# Binder design review: DUF596 domain-containing protein

The target was a DUF596 domain-containing protein.

Target sequence: MEKTLHFDEIIGDAKGLWLSGLFGSIVSWNPNKCFYEHRGIFFSMIKELLEKQIIRFCSPDDPLGKNIPYWNANSQEIVNHLEQYWPENAKAEDDDDLNFYFYEMPAILWMDGSGKYVGS

Starting binder sequence: GKLERMLRIYEKLKHQLSPPTFREILRILVRLILPDATDEEVEAKVDELIEAGAENFTGDEIIAFVQ

Backbone model:
């Protein structure tokens, strides 16, 4: 069981940004936690955001959403995929493999005030 | 290597990104090209790139501009 401290503040800073912006916001609001804990919060928040329909992702088969509008899978399937590709040897927010991960994973889509999901 | 991989990401994304995300990608590229640059030097180079219209640059033009 995981608790999402500073959920509203993290989302306020991260809304509309790329997936790396969500991770960076988590780090900023949790400065006394370690990198492994930040990773845990990241996936916990993604699952909660998917379940609350605040976000969607583009499909892994069309990561920029050019032909397939979104990844049609349940929240656990999406989180499992994102966890699978997390770079195991990343130890810090500025790790190059982590940067590649954030930009090679499917784009995050944020729900706007009109109820539409928009790219970052 | 790492620079080549990040340039492929840049080429794929450069016309589809919001300004803050585009700036982040440029920051990563500048750090890969100039690994000893200070944070201030990186931000200044990114500002120069944006002002010059970097969204229209090839990867080779990015490298030439930054160096």
């Amino acid at each position: 069981m995981e608790k999402t401290l500073h959920f509203d503040e993290i989302i306020g800073d991260a809304k509309g940004l790329w997936l790396s912006g969500l991770f960076g916001s988590i780090v900023s609001w949790n400065p006394n936690k370690c990198f492994y804990e930040h990773r845990g919060i990241f996936f916990s928040m993604i699952k909660e955001l998917l379940e609350k329909q605040i976000i969607r992702f583009c499909s892994p088969d069309d990561p920029l959403g050019k032909n397939i509008p979104y990844w049609n899978a349940n929240s656990q399937e999406i989180v499992n995929h994102l966890e699978q590709y997390w770079p195991e040897n990343a130890k810090a927010e500025d790790d190059d493999d982590l940067n590649f991960y954030f930009y090679e994973m499917p784009a995050i889509l944020w729900m706007d005030g009109s109820g539409k999901y928009v790219g970052s | 290597g790492k620079l080549e991989r990040m340039l492929r990401i840049y080429e794929k994304l450069k016309h589809q990104l919001s300004p803050p995300t585009f700036r982040e990608i440029l920051r990563i590229l500048v750090r890969l090209i100039l690994p000893d640059a200070t944070d201030e030097e990186v931000e200044a180079k990114v500002d120069e790139l944006i002002e010059a219209g970097a969204e229209n640059f090839t990867g080779d033009e990015i490298i030439a501009f930054v160096q």

All structures here were modeled rather than measured, so every effect on binding is a prediction.

1. The first design combined R5→M and I25→G. In the binder's first helix, R5 lay against target F100 and formed a salt bridge with target E104; in its second, I25 rested on target Y103. With both edits, the modeled complex seemed far more loosely bound, and the starting binder remained the parent sequence. No reliable pose emerged. The lost charge, the lost packing or glycine's tendency to loosen a helix could each have been responsible.

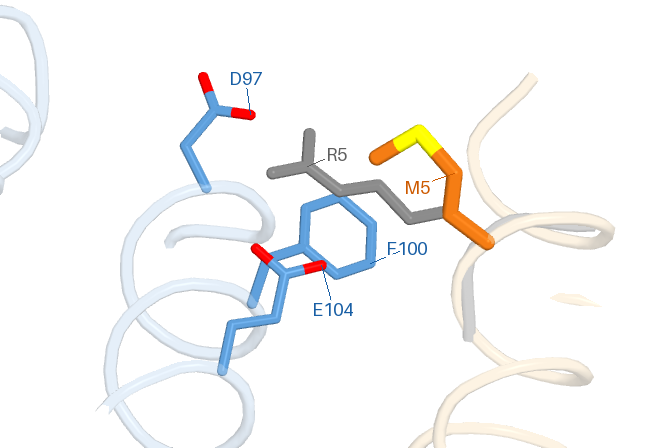
R5→M overlaid on the parent's pose near target D97, F100 and E104, with the old side chain gray, the new one orange and target residues blue. These views use one predicted model apiece and draw its polar contacts as dashes; the description keeps to bonds found in a majority of the models.

2. I28→W and L32→I both changed the second helix, where I28 met target N99 and L32 grazed target D96. Incorporating them was predicted to reduce affinity, and neither was kept. The binder's placement was uncertain. Tryptophan may have been too bulky beside target N99, though its effect was not isolated.

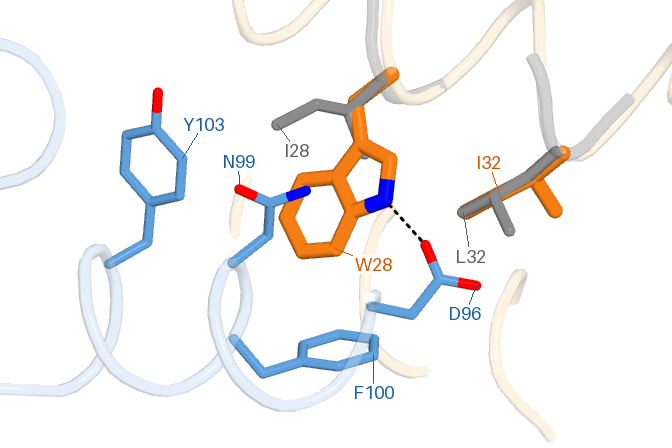
I28→W and L32→I with target D96, N99, F100 and Y103.

3. I28→V, made alone, shortened the side chain that met target N99. Predicted binding worsened sharply, and the parent sequence stood. The model offered no dependable contacts, but valine is one carbon smaller and may have fallen short of the target surface.

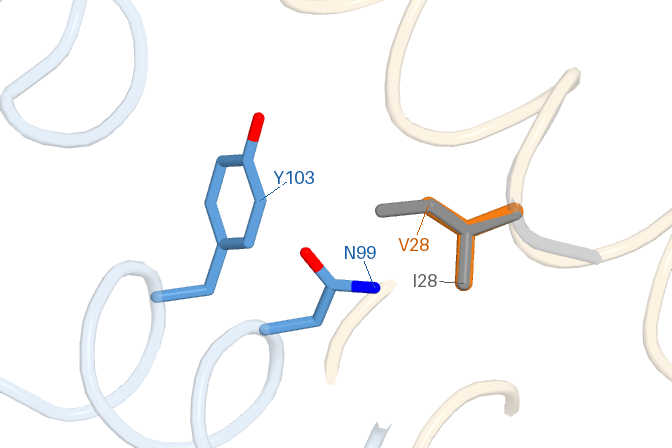
I28→V overlaid on the parent's pose beside target N99 and Y103.

4. K2→I replaced a first-helix lysine that lay against target D96 and F100 and formed a salt bridge with the aspartate. With this edit, computed binding weakened greatly, so K2 stayed. The complex had no well-defined arrangement. Isoleucine cannot pair with a carboxylate, which made the missing charge a likely cause.

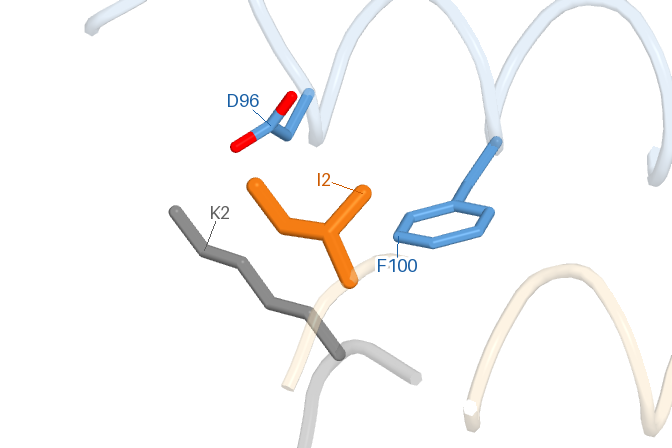
K2→I with target D96 and F100.

5. M6→W put a large aromatic ring in the first helix, where methionine had touched target F100. It amounted to a major downgrade to predicted binding and was dropped. No trustworthy pose was found; a rigid indole may not have fitted a space that suited flexible methionine.

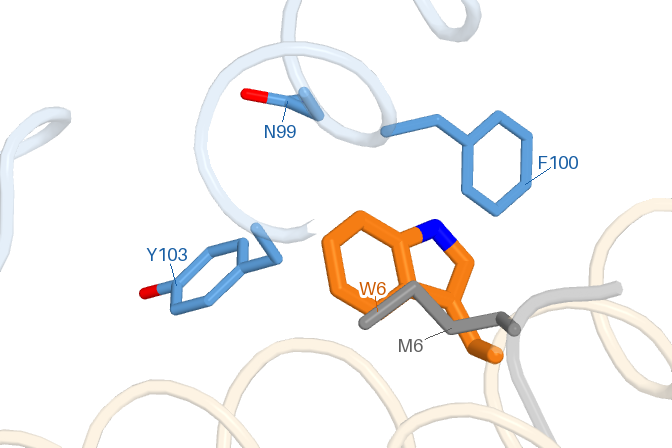
M6→W with target N99, F100 and Y103.

6. L17→K changed the loop between the binder's first two helices, where leucine leaned on target W18. The computed verdict was strongly detrimental, and the parent sequence was unchanged. The binder could not be placed reliably. Trading a branched hydrocarbon for a charged chain probably spoiled a nonpolar contact with the tryptophan.

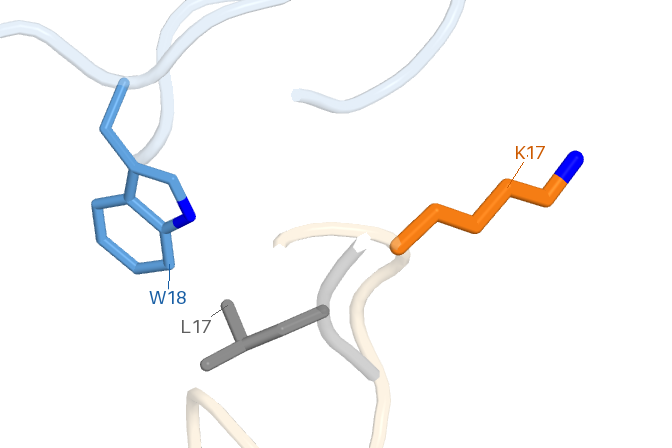
Binder L17→K beside target W18.

7. P20→I replaced a proline early in the second helix that only brushed the target's L17. With this edit, the modeled complex seemed more tightly bound, and the design became the parent sequence. I20 now packed against that leucine. The longer nonpolar side chain probably turned a marginal touch into a useful hydrophobic contact.

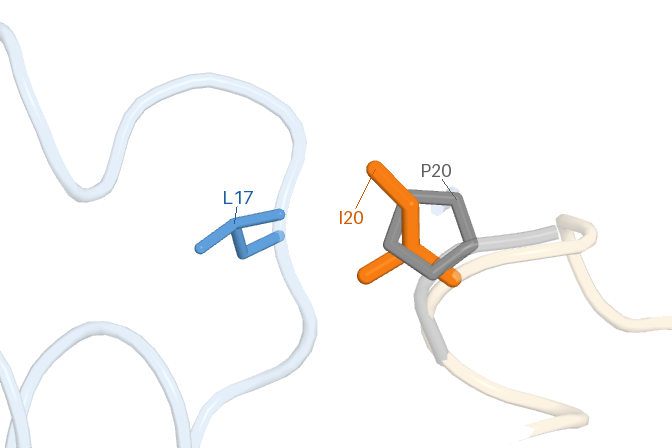
P20→I beside target L17.

8. E24→I removed a second-helix glutamate that, in this parent, made only glancing contact with target Y103. Incorporating it was predicted to cut affinity severely, so E24 was retained. The resulting pose was unreliable. E24 had hydrogen-bonded to target Y103 in the starting design, which suggested a polar role that isoleucine could not fill.

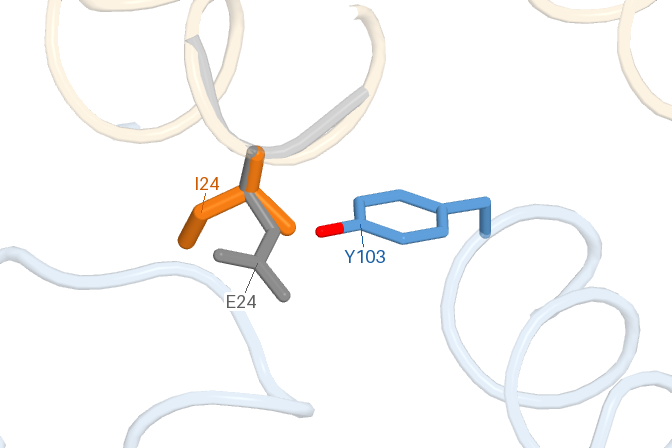
E24→I overlaid on the parent's pose beside target Y103.

9. T21→I altered a second-helix threonine that sat against target W18. Modeled binding worsened greatly, and the edit was discarded. There was no convincing pose to inspect. Isoleucine keeps threonine's branching but adds bulk and lacks the hydroxyl, so crowding or lost hydrogen bonding was plausible; in the starting design, T21 had bonded to the backbone of target S120.

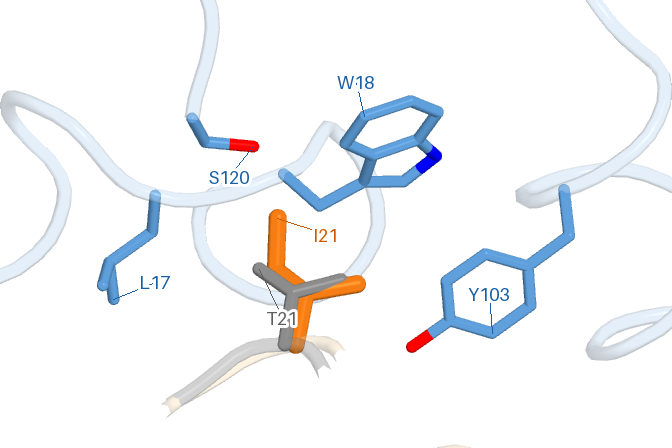
T21→I overlaid on the parent's pose among target L17, W18, Y103 and S120.

10. K2→T put a small polar residue in place of the lysine that paired with target D96 and touched target F100. With it, predicted binding weakened drastically, and the parent sequence kept K2. The binding geometry was left unresolved. Since isoleucine and threonine both fared badly, this position probably needed lysine's charge, its reach or both.

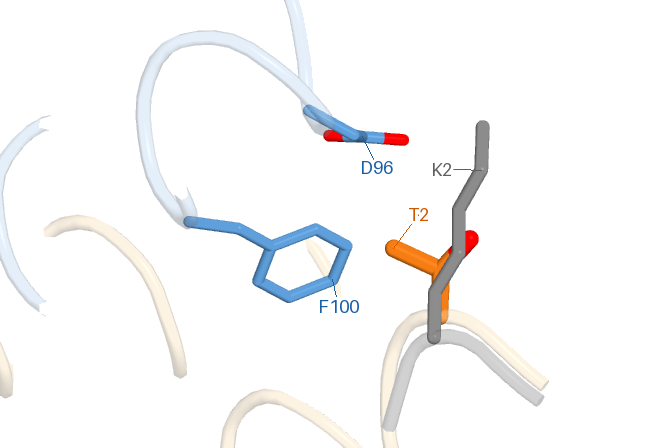
K2→T with target D96 and F100.

11. L32→R introduced a positive charge in the second helix, where leucine had scarcely reached target D96. This was a steep downgrade to computed binding and was not carried forward. No settled pose supported a new salt bridge. The slight original contact did not explain the loss, although leucine may have helped hold the binder's own fold together.

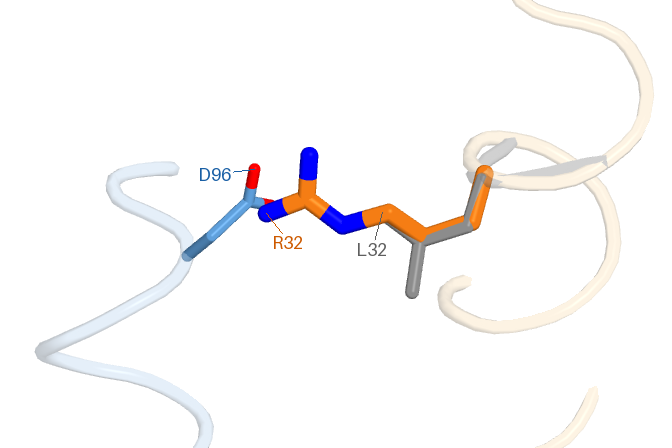
L32→R overlaid on the parent's pose near target D96.

12. This design paired K12→R in the first helix with I25→V in the second. K12 had rested on target L64, and I25 on target Y103. The predicted verdict was beneficial, and both edits entered the parent sequence. R12 exchanged the leucine contact for a hydrogen bond to the backbone of target Y103, while V25 still packed against that tyrosine. Binder Q16 also lost its contact with target L64. Arginine's new bond may have anchored the helix, but neither edit was tested alone.

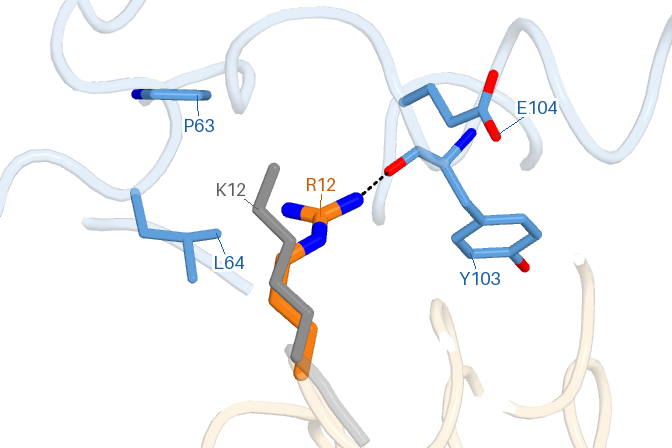
K12→R with target P63, L64, Y103 and E104.

13. H15→G changed a residue in the loop after the first helix that had no consistent contact with the target. With glycine there, the modeled complex seemed more tightly bound, and this design became the parent sequence. G15 made no lasting contact either, but binder T21 regained its hydrogen bond to the backbone of target S120, and binder L13 came off target W18. The benefit was presumably indirect: glycine allows backbone angles that may have let the loop settle differently.

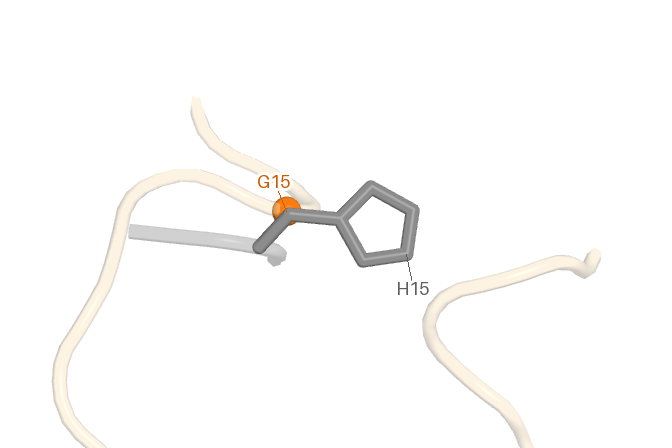
H15→G, with no target residue close enough to be drawn.

14. G59→S added a small polar side chain in the fourth helix, at a position with no regular target contact. Incorporating it left predicted affinity about the same, and the parent sequence kept G59. S59 likewise did not engage the target, which probably explained the tolerance. Binder E24 lost its hydrogen bond to target Y103 without evident cost.

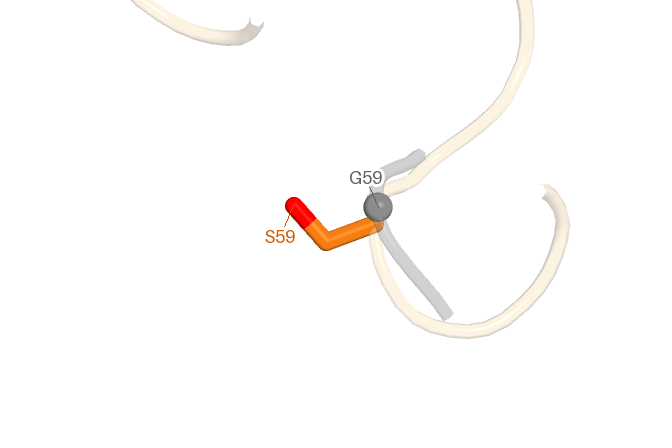
G59→S, with no target residue near enough to be shown.

15. I9→L and I28→H were made together. In the first helix, I9 nestled against target F100, Y103 and E104, while I28 now touched target Y103 as well as N99. Predicted binding with the pair worsened severely, and both were rejected. The model did not yield a credible complex. Leucine's different branching or histidine's polar ring could have disturbed the fit, and the two effects could not be separated.

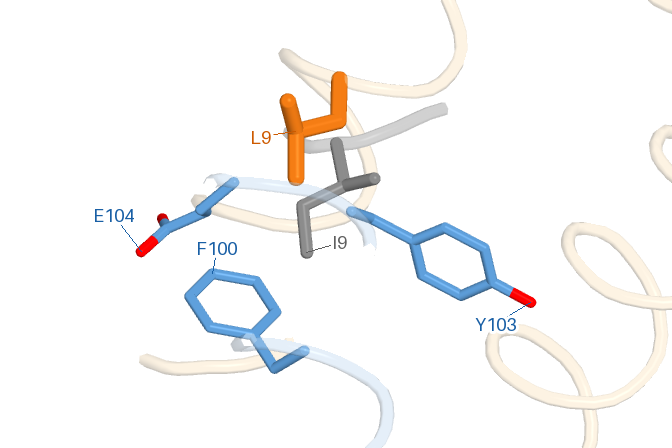
I9→L with target F100, Y103 and E104.

16. R5→M was combined with E24→K. R5 still lay on target F100 and paired with target E104, and E24 hydrogen-bonded to target S20 and Y103. With these edits, computed binding weakened greatly, leaving the parent sequence in place. New contacts could not be assigned with confidence. Methionine could not keep the salt bridge, and lysine could not accept hydrogen bonds as glutamate did, so either edit might have caused the loss.

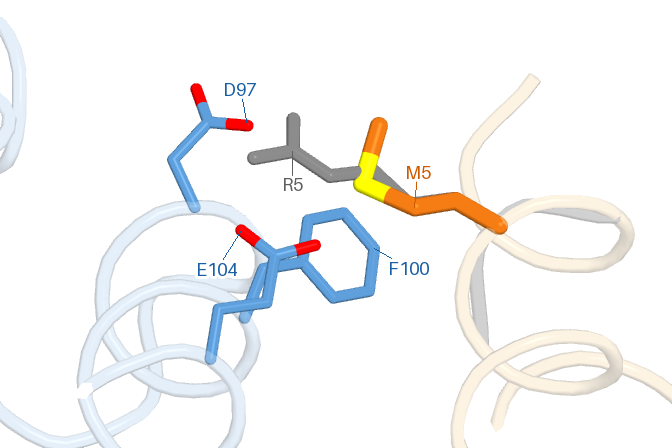
R5→M overlaid on the parent's pose near target D97, F100 and E104.

17. S18→H enlarged a binder loop residue that sat against target S120 and hydrogen-bonded to its backbone through both main chain and side chain. It was a large downgrade to predicted binding and was not adopted. H18 kept the main-chain bond and touched target L17, but lost serine's other contacts. Binder T21 lost its bond to target S120, and binder I28 left target Y103. New packing of binder L13 on target W18 and binder T21 on target Y103 apparently did not make up for the disrupted hydrogen bonds.

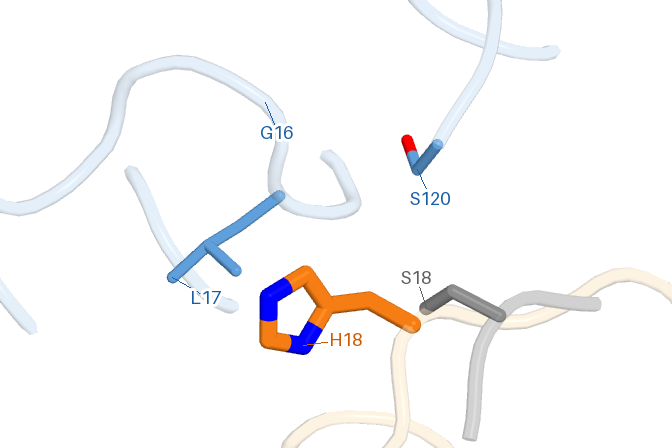
S18→H with target G16, L17 and S120.

The best overall was design 13, which carried P20→I, K12→R, I25→V and H15→G. It was predicted to bind far better than the starting sequence, and its interface was modeled with confidence.

Final binder sequence: GKLERMLRIYERLKGQLSPITFREVLRILVRLILPDATDEEVEAKVDELIEAGAENFTGDEIIAFVQ

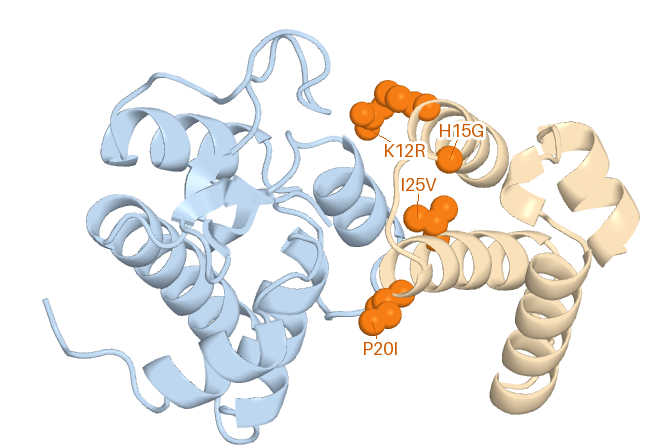
The whole final complex, with the target pale blue, the binder pale orange and the side chains that differ from the start as orange spheres.

The predictions favored a binder that covered target F100 and Y103 with medium-sized nonpolar side chains: M6, I9, L13, V25 and I28. Binder L17 and I20 extended this packing to target W18 and L17, respectively. Long, positively charged side chains suited the first helix, where K2 and R5 paired with target D96 and E104, and R12 reached the backbone of target Y103. Support for binder positions 5, 9, 12 and 25 came only from contacts and combined edits, and position 13 was never varied.

Around target S120, the models favored small hydroxyl-bearing residues at binder positions 18 and 21, with glycine at position 15 in the adjoining loop. They also preferred glutamate at binder position 24, facing target S20 and Y103. The edits to avoid, on these predictions, were removing the charge at binder position 2, adding a positive charge at 17 or 32, adding bulk at 6, 18 or 21, making 24 nonpolar, and shortening the isoleucine at 28.